Biochemist: The target is a putative globin from Halieaceae: MQQSFDEIFSASYERVLGAGAYNEPLIAGFYDRFLASSTEIADRFRNTDMSRQMTMLHDSLQTLVDFNRQRRLSPQMSRLATVHARKGHDIRPELYGLWLDALLATVAETDPDWSDDVELAWRLTLAPGIAYLQYGYEAN

The starting binder is an antibody Fv: VH: QVQLVQSGAEVKKPGASVKVSCKAFGYILTHYALHWVRQAPGQGLEWVGWINFADDITNYAQKFQGRVTMTRDTSISTAYMELSRLRSDDTAVYYCARYEYVTGTFRIWGQGTMVTVSS VL: DIQMTQSPSSVSASVGDRVTIACRASESIDNYLNWYQQRPGKAPQLLIYAASTLQSGVPSRFSGSGSGTDFTLTINSLQPEDFATYYCQQGDDGSATFGGGTKLEIK

Here is the predicted structure of the unmutated complex.
Amino acid sequence: MQQSFDEIFSASYERVLGAGAYNEPLIAGFYDRFLASSTEIADRFRNTDMSRQMTMLHDSLQTLVDFNRQRRLSPQMSRLATVHARKGHDIRPELYGLWLDALLATVAETDPDWSDDVELAWRLTLAPGIAYLQYGYEAN
Amino acid sequence: QVQLVQSGAEVKKPGASVKVSCKAFGYILTHYALHWVRQAPGQGLEWVGWINFADDITNYAQKFQGRVTMTRDTSISTAYMELSRLRSDDTAVYYCARYEYVTGTFRIWGQGTMVTVSS
Amino acid sequence: DIQMTQSPSSVSASVGDRVTIACRASESIDNYLNWYQQRPGKAPQLLIYAASTLQSGVPSRFSGSGSGTDFTLTINSLQPEDFATYYCQQGDDGSATFGGGTKLEIK
Repeated sequence: MQQSFDEIFSASYERVLGAGAYNEPLIAGFYDRFLASSTEIADRFRNTDMSRQMTMLHDSLQTLVDFNRQRRLSPQMSRLATVHARKGHDIRPELYGLWLDALLATVAETDPDWSDDVELAWRLTLAPGIAYLQYGYEAN
Repeated sequence: QVQLVQSGAEVKKPGASVKVSCKAFGYILTHYALHWVRQAPGQGLEWVGWINFADDITNYAQKFQGRVTMTRDTSISTAYMELSRLRSDDTAVYYCARYEYVTGTFRIWGQGTMVTVSS
Repeated sequence: DIQMTQSPSSVSASVGDRVTIACRASESIDNYLNWYQQRPGKAPQLLIYAASTLQSGVPSRFSGSGSGTDFTLTINSLQPEDFATYYCQQGDDGSATFGGGTKLEIK
């Protein structure tokens, strides 16, 4: 096994979300799982249109992936933290676990090469950004 | 393949209770909400309620408040609807259906369970 | 609960006819209105969601319109397989209430 977790993640990302793979069935599957993970989430995010949901997911993922790769705070990451903080949309820290679980369930269903190593690669790649968002809940 | 398979037909007397099961195949039960809908013979579709399997929160149609209980057993991918204090006008086919939050639709339905309430 | 009123309760029509079915919600549901077709002895099947979007595989002779509280299903050039019962259903608040149904019968 000579692949890094960054390489495993990038391959999975390309298989699932690359080459215009941001399609309605995949995005709907993610949001259906996310909204089903908590009645509070369903009540809060019900009735958001699909085009907006696609953009939000794409932009959030890119921001989290870039944060992991560069290990530097970017304007996009700062904005994401502000929007999700208590004074923004009030996304409490415990909700990010539900978001991540819904995303990984969707990737698992979609990625033909899904494995424990792929799951770990996704979790490791997204963990730093999620931790930053959780830390910033009260501070922003 | 995604499907919902329900328990078999039931015959009950007025005043009894009935518990209908709905087993999910091809997907993880806690990843989607489940609704129950009934249809009396020759009549329209009537929404009974839903259960969120992740947090056990339920929402029942006003007509069924106090008589219906929806539960789940995630270890066997099965949902249940129990209706108590049955009356003859509870005679119906009872469906479970997977709810799609993004669209508010039901694409996957169980085959239905006939419940007959007669003296 | 949001109440859904559907009219007419039945329609008698011939192959080739145009049929229009109405659905009214007791409060605004924006465009979260869905239409189902049900054949005898079968579970309902989704036809239209978001008021006007056809479900995959549904023929183009079906169309939906409306927003807010007033919605319409139109079936152009009826075919023999279209004689069934049609239901509207609101998907706005997570409580999925149905209209009373419209039975479409051969004249």

Where do they meet?

Structural biologist: Every structure and outcome here is a computed prediction, and no binding has been measured. Numbering is sequential along each chain; HC and LC mark the antibody's heavy and light chains, and residues without either label are the target's.

The site is mostly helical. In CDR-H3, HC Tyr101 lies against Leu35, Ala36 and Ala42, and HC Val102 against Ala28, Tyr31, Asp32 and Met50. CDR-H2 meets the loop around Thr39, CDR-H1 touches Asp32 and Arg33, and the light chain reaches Asn47.

Biochemist: The first round is HC V102Y. Would it outcompete the starting design for the target?

Structural biologist: Yes, plausibly, and by a wide predicted margin. Tyrosine keeps the backbone hydrogen bond to Asp32 and the packing against Ala28, Tyr31 and Met50. It also reaches Gln53 and hydrogen-bonds to Glu24, so the larger side chain probably covers surface that valine cannot. This becomes the working design.

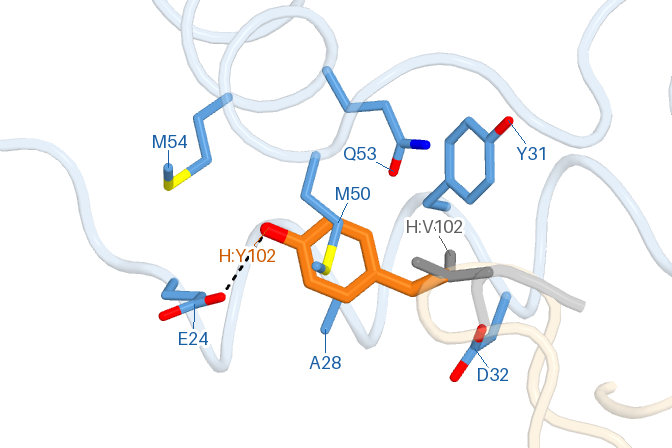
HC V102Y near Glu24, Tyr31 and Met50, with the old side chain gray, the new one orange and target residues blue. Throughout, dashed lines are the polar contacts of just the one model drawn; a bond that most other predictions lack is treated as absent in the text.

Biochemist: Might HC A54F with HC Y102A bind more poorly?

Structural biologist: Yes, far poorer binding is expected. In the working design, HC Ala54 rests against Ser37, but the variant cannot be placed reliably, so its contacts are unknown. Losing the HC Tyr102 ring could strip away packing, and phenylalanine could crowd Ser37.

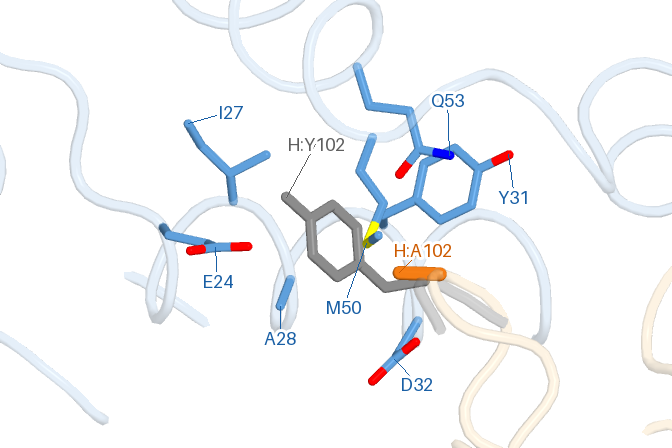
HC Y102A overlaid on the working design's pose, near Glu24, Tyr31 and Met50.

Biochemist: Is binding enhanced by HC N52Y?

Structural biologist: No, it is predicted to be greatly diminished. HC Asn52, in CDR-H2, hydrogen-bonds to Thr39 and the Ala36 backbone. Tyrosine trades those bonds for packing against Ala36, Ser38, Thr39 and Ala42, while HC Tyr102 loses its bond to Glu24. Extra surface seems a poor substitute for well-placed polar groups.

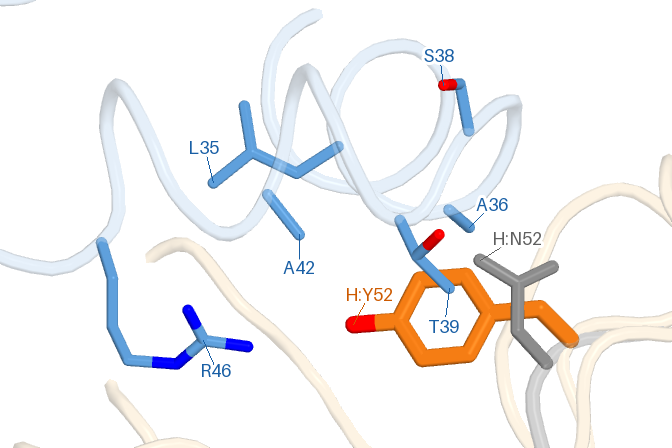
HC N52Y beside Ala36, Ser38, Thr39 and Ala42.

Biochemist: Does HC T30I with HC Y102D undermine what the working design does well?

Structural biologist: Yes, severely, in the prediction. HC Thr30 only grazes Ala36, whereas HC Tyr102 makes broad contact. No dependable pose emerges, but I suspect the aspartate, which removes the ring and would put negative charge near Glu24 and Asp32. The isoleucine may contribute too.

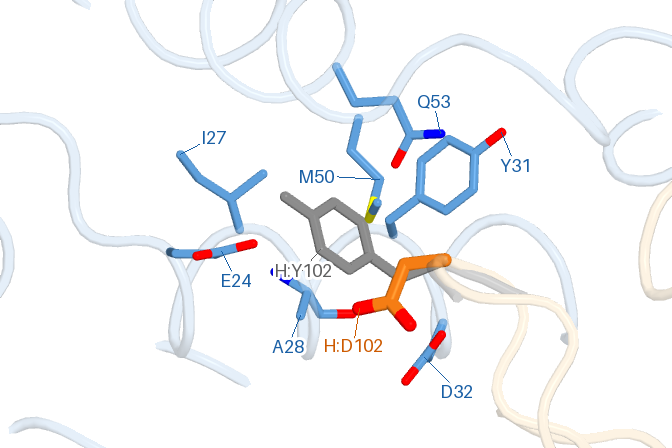
HC Y102D overlaid on the working design's pose, near Glu24, Tyr31 and Asp32.

Biochemist: Would HC N52W be a gain or a loss for binding?

Structural biologist: A large predicted loss. How this variant sits is uncertain, but tryptophan is probably too bulky to reproduce asparagine's bonds to Ala36 and Thr39.

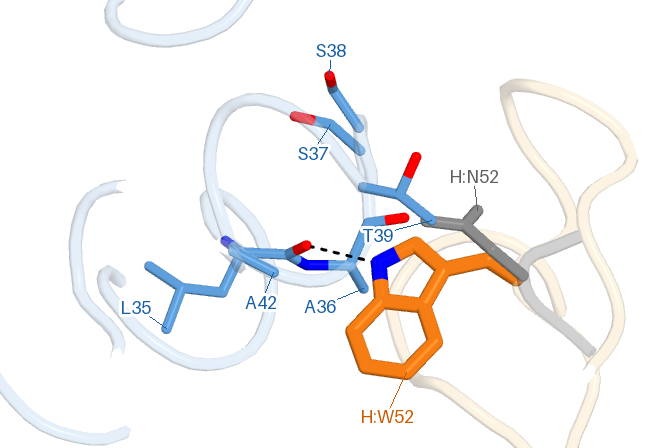
HC N52W with the target stretch from Leu35 to Thr39.

Biochemist: Would HC H31Y with HC E100K bind better or worse than the working design?

Structural biologist: Worse, by the prediction. Lysine replaces the like-charge pairing of HC Glu100 and Asp32 with a salt bridge, which ought to help. However, HC His31 packs against Arg33 and hydrogen-bonds to it, while tyrosine there merely brushes Ala36. That loss may outweigh the bridge, though neither edit is seen alone.

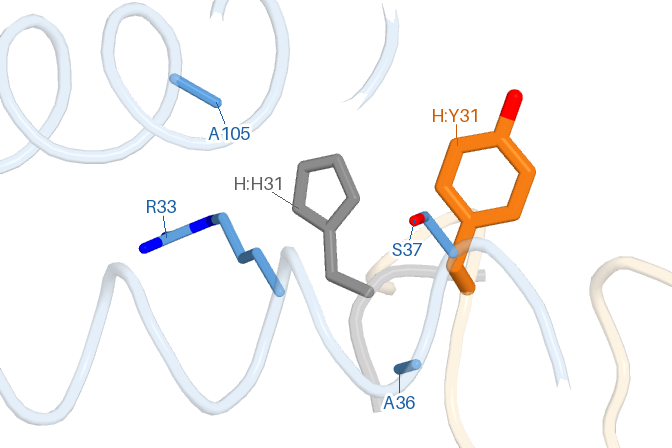
HC H31Y near Arg33 and Ala36.

Biochemist: Would HC H31I with HC W50V outcompete the working design?

Structural biologist: No, it is expected to lose heavily. Isoleucine still touches Arg33 but cannot make histidine's hydrogen bond, and valine gives up the faint contact of HC Trp50 with Thr39. LC Tyr32 gains a bond to the Asp49 backbone. These modest changes hardly explain so large a drop; perhaps the tryptophan supports the neighboring loops.

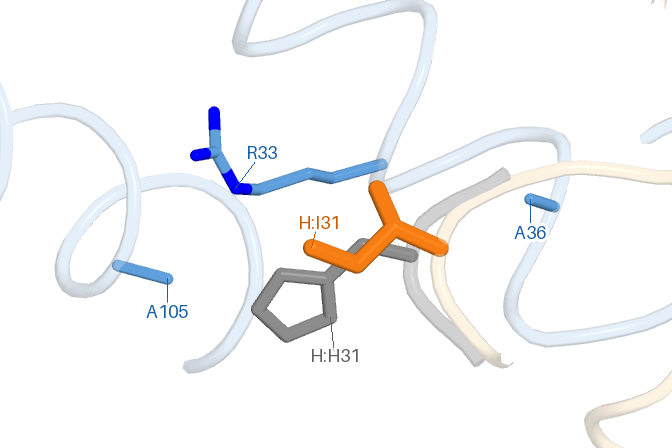
HC H31I near Arg33, Ala36 and Ala105.

Biochemist: Might HC D55Y with LC G91S bind more poorly?

Structural biologist: Yes, much poorer binding is expected. HC Asp55 hydrogen-bonds to both the backbone and side chain of Thr39, while LC Gly91 just skims Asn47. Without a trustworthy pose, I can only infer that tyrosine disrupts the hold on Thr39, or that serine strains CDR-L3.

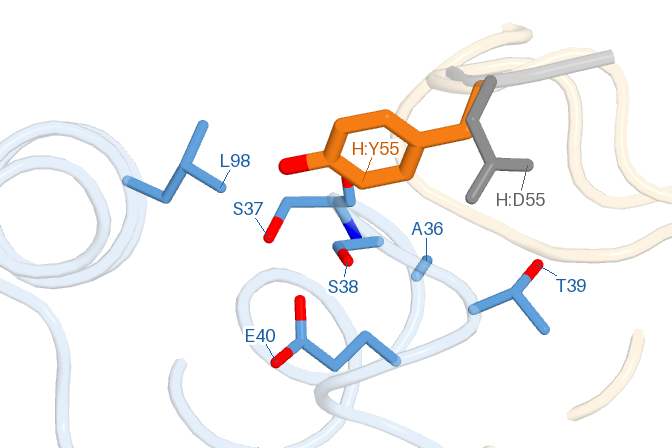
HC D55Y overlaid on the working design's pose, near Ser38, Thr39 and Glu40.

Biochemist: Is binding enhanced by HC N52S?

Structural biologist: No, modelled binding is diminished, though less than with tyrosine or tryptophan. Serine hardly reaches Ala36 and Thr39, and the hydrogen bonds disappear. Being small and polar is apparently insufficient without asparagine's length and amide.

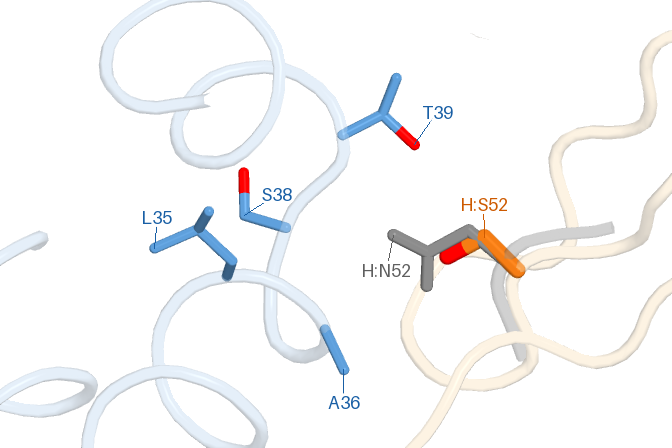
HC N52S beside Ala36 and Thr39.

Biochemist: Does HC Y101P with LC Y32R undermine the working design?

Structural biologist: Yes, predicted binding falls sharply. HC Tyr101 covers Tyr31, Leu35, Ala36 and Ala42, and its backbone bonds to Asp32; LC Tyr32 packs against Asn47 and bonds to its backbone. The new contacts are unresolved, but proline lacks both the aromatic ring and a backbone NH, and arginine may fit poorly beside Asn47.

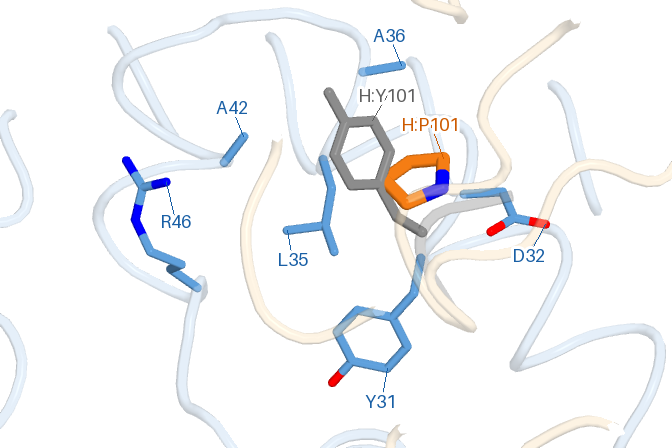
HC Y101P near Asp32, Leu35, Ala36 and Ala42.

Biochemist: Would HC G104R with LC G94Y be a gain or a loss?

Structural biologist: A predicted gain. HC Gly104 has no stable contact, and LC Gly94 only grazes Arg46. The arginine lies against Arg46 and bonds to the backbones of Phe45 and Arg46. The tyrosine packs against Ala42 and Arg46 and bonds to the Ala42 backbone. HC Tyr102 also picks up Ile27, while LC Tyr32 loses its packing with Asn47. Either new side chain could help by reaching exposed backbone, and both enter the working design.

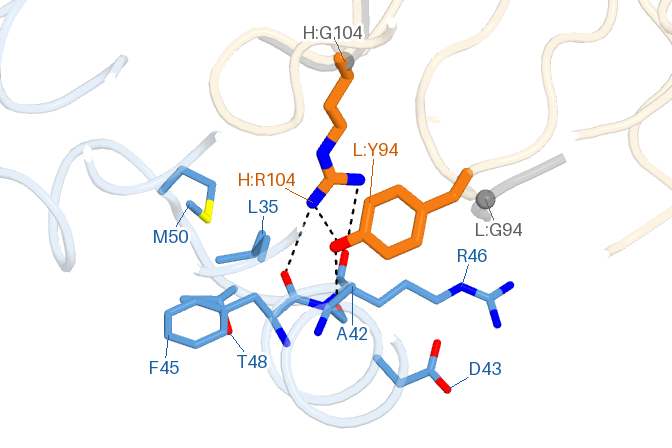
LC G94Y and HC G104R around Ala42, Phe45 and Arg46.

Biochemist: On this background, would HC N52Y bind better or worse?

Structural biologist: Far worse again, as computed. The ring replaces the bonds to Ala36 and Thr39 with packing, and HC Tyr101 loses touch with Ala42. The added contacts around Arg46 apparently do not make the asparagine dispensable.

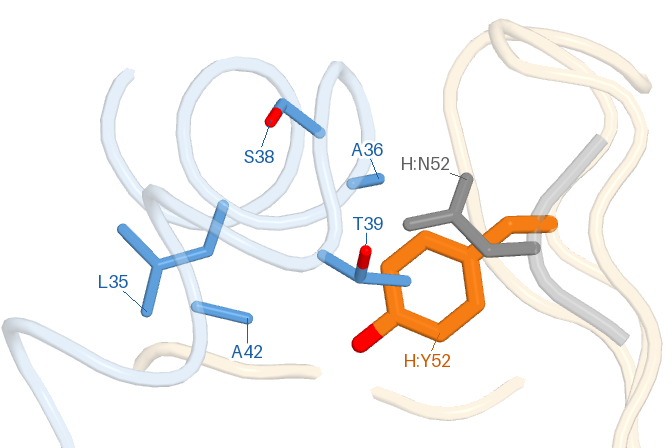
HC N52Y near Ala36, Thr39 and Ala42.

Biochemist: Would HC Y101M with HC Y102M outcompete the working design?

Structural biologist: No, it is predicted to fall far behind. Both backbones still bond to Asp32, and HC Met101 keeps the tyrosine's partners. HC Met102 retains Tyr31 and Met50 but leaves Glu24, Ile27 and Ala28 for Gln53 and Met54. HC Arg104 also loses its bond to Phe45, and LC Tyr94 its packing with Ala42. Flexible chains may brace this interface less well than rings.

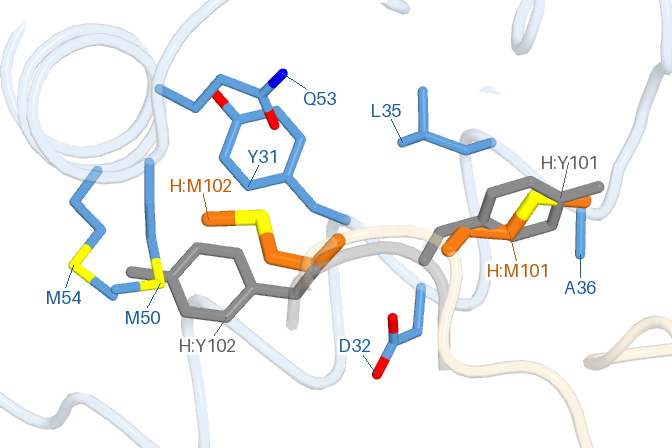
HC Y101M and HC Y102M near Tyr31, Asp32, Leu35 and Met50.

Biochemist: Might HC N52L with HC R104V bind more poorly?

Structural biologist: Yes, far poorer binding is expected. Leucine touches Ala36, Ser38 and Thr39 without asparagine's hydrogen bonds, and valine loses arginine's hold on Phase45 and Arg46. LC Tyr32 regains packing and a hydrogen bond at Asn47, but that seems too little to offset the lost polar contacts.

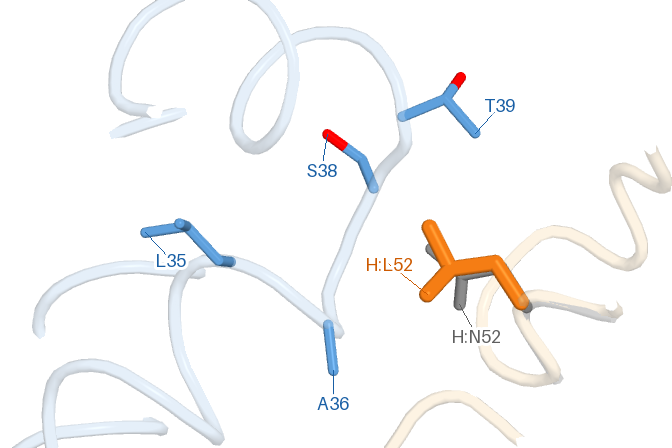
HC N52L beside Ala36, Ser38 and Thr39.

Biochemist: Is binding enhanced by HC F53P with HC E100Y?

Structural biologist: Yes, it is predicted to be enhanced. Neutral tyrosine packs against Asp32, where glutamate brings a like charge, so relief of repulsion is a plausible cause. Neither residue at HC position 53 makes lasting target contact, though proline could influence the loop's shape. The gain comes despite HC His31 losing its bond to Arg33 and HC Tyr102 leaving Glu24 and Ile27. Both edits are carried forward.

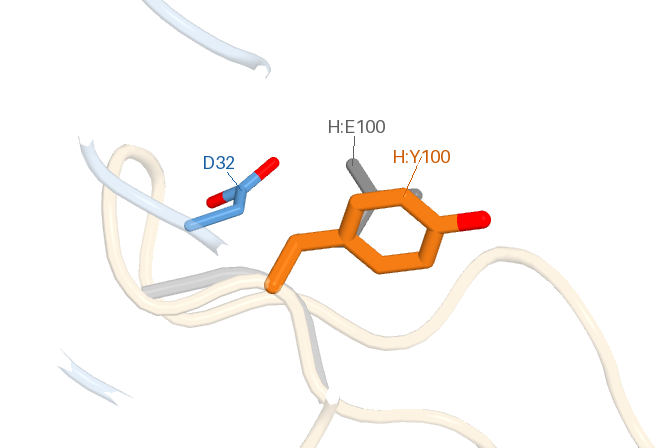
HC E100Y next to Asp32.

Biochemist: Does HC D55E with HC I57M undermine the working design?

Structural biologist: No, it keeps pace in the prediction. Glutamate preserves aspartate's bonds to Thr39 and also touches Ser38, while methionine loosens isoleucine's contact with Thr39. HC Trp50 now packs against Thr39, HC Asn52 swaps its bond there for packing, and HC His31 bonds to Arg33 again. The changes seem to cancel, and neither edit is kept.

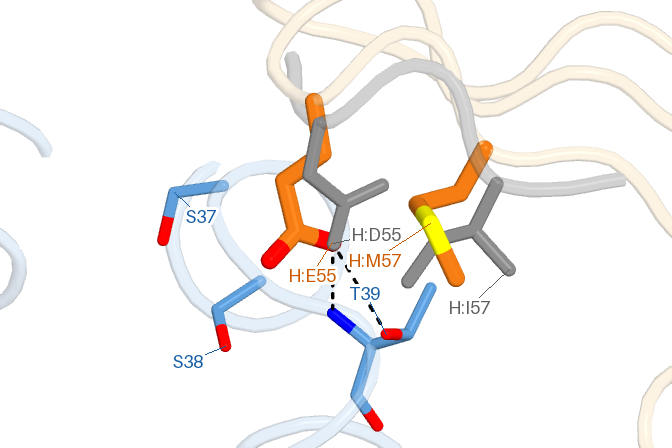
HC D55E and HC I57M beside Ser37, Ser38 and Thr39.

Biochemist: Which design is best overall?

Structural biologist: The one carrying HC F53P, HC E100Y, HC V102Y, HC G104R and LC G94Y. Its interface is confidently modelled, and it is predicted to bind far better than the start: VH: QVQLVQSGAEVKKPGASVKVSCKAFGYILTHYALHWVRQAPGQGLEWVGWINPADDITNYAQKFQGRVTMTRDTSISTAYMELSRLRSDDTAVYYCARYYYYTRTFRIWGQGTMVTVSS VL: DIQMTQSPSSVSASVGDRVTIACRASESIDNYLNWYQQRPGKAPQLLIYAASTLQSGVPSRFSGSGSGTDFTLTINSLQPEDFATYYCQQGDDYSATFGGGTKLEIK

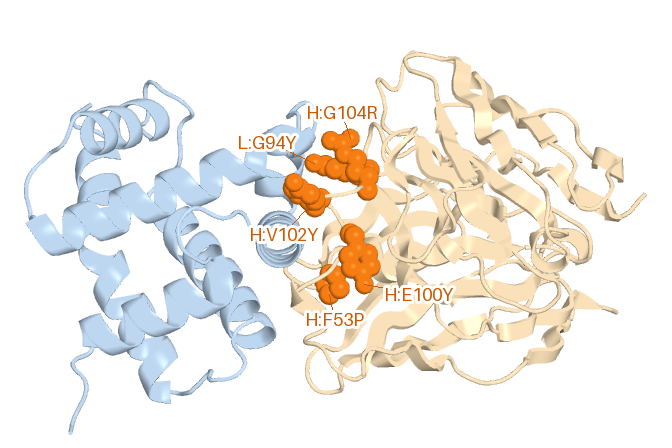
The final complex, with the target pale blue, the binder pale orange and side chains that differ from the start as orange spheres.

Biochemist: So what does this target want from a binder?

Structural biologist: The predictions favor an aromatic CDR-H3, with HC Tyr101 over Leu35, Ala36 and Ala42, HC Tyr102 over Ala28, Tyr31 and Met50, and both backbones bonded to Asp32. Near Thr39 they favor HC Asn52 and an acidic side chain at HC position 55. On the evidence of paired edits, they also favor neutral HC Tyr100 beside Asp32, and long hydrogen-bonding side chains, HC Arg104 and LC Tyr94, reaching the backbone around Ala42 and Arg46.

They argue against making HC Asn52 bulkier, shorter or hydrophobic. Less certainly, since those edits come in pairs, they argue against replacing HC His31 or removing the rings of HC Tyr101 and HC Tyr102.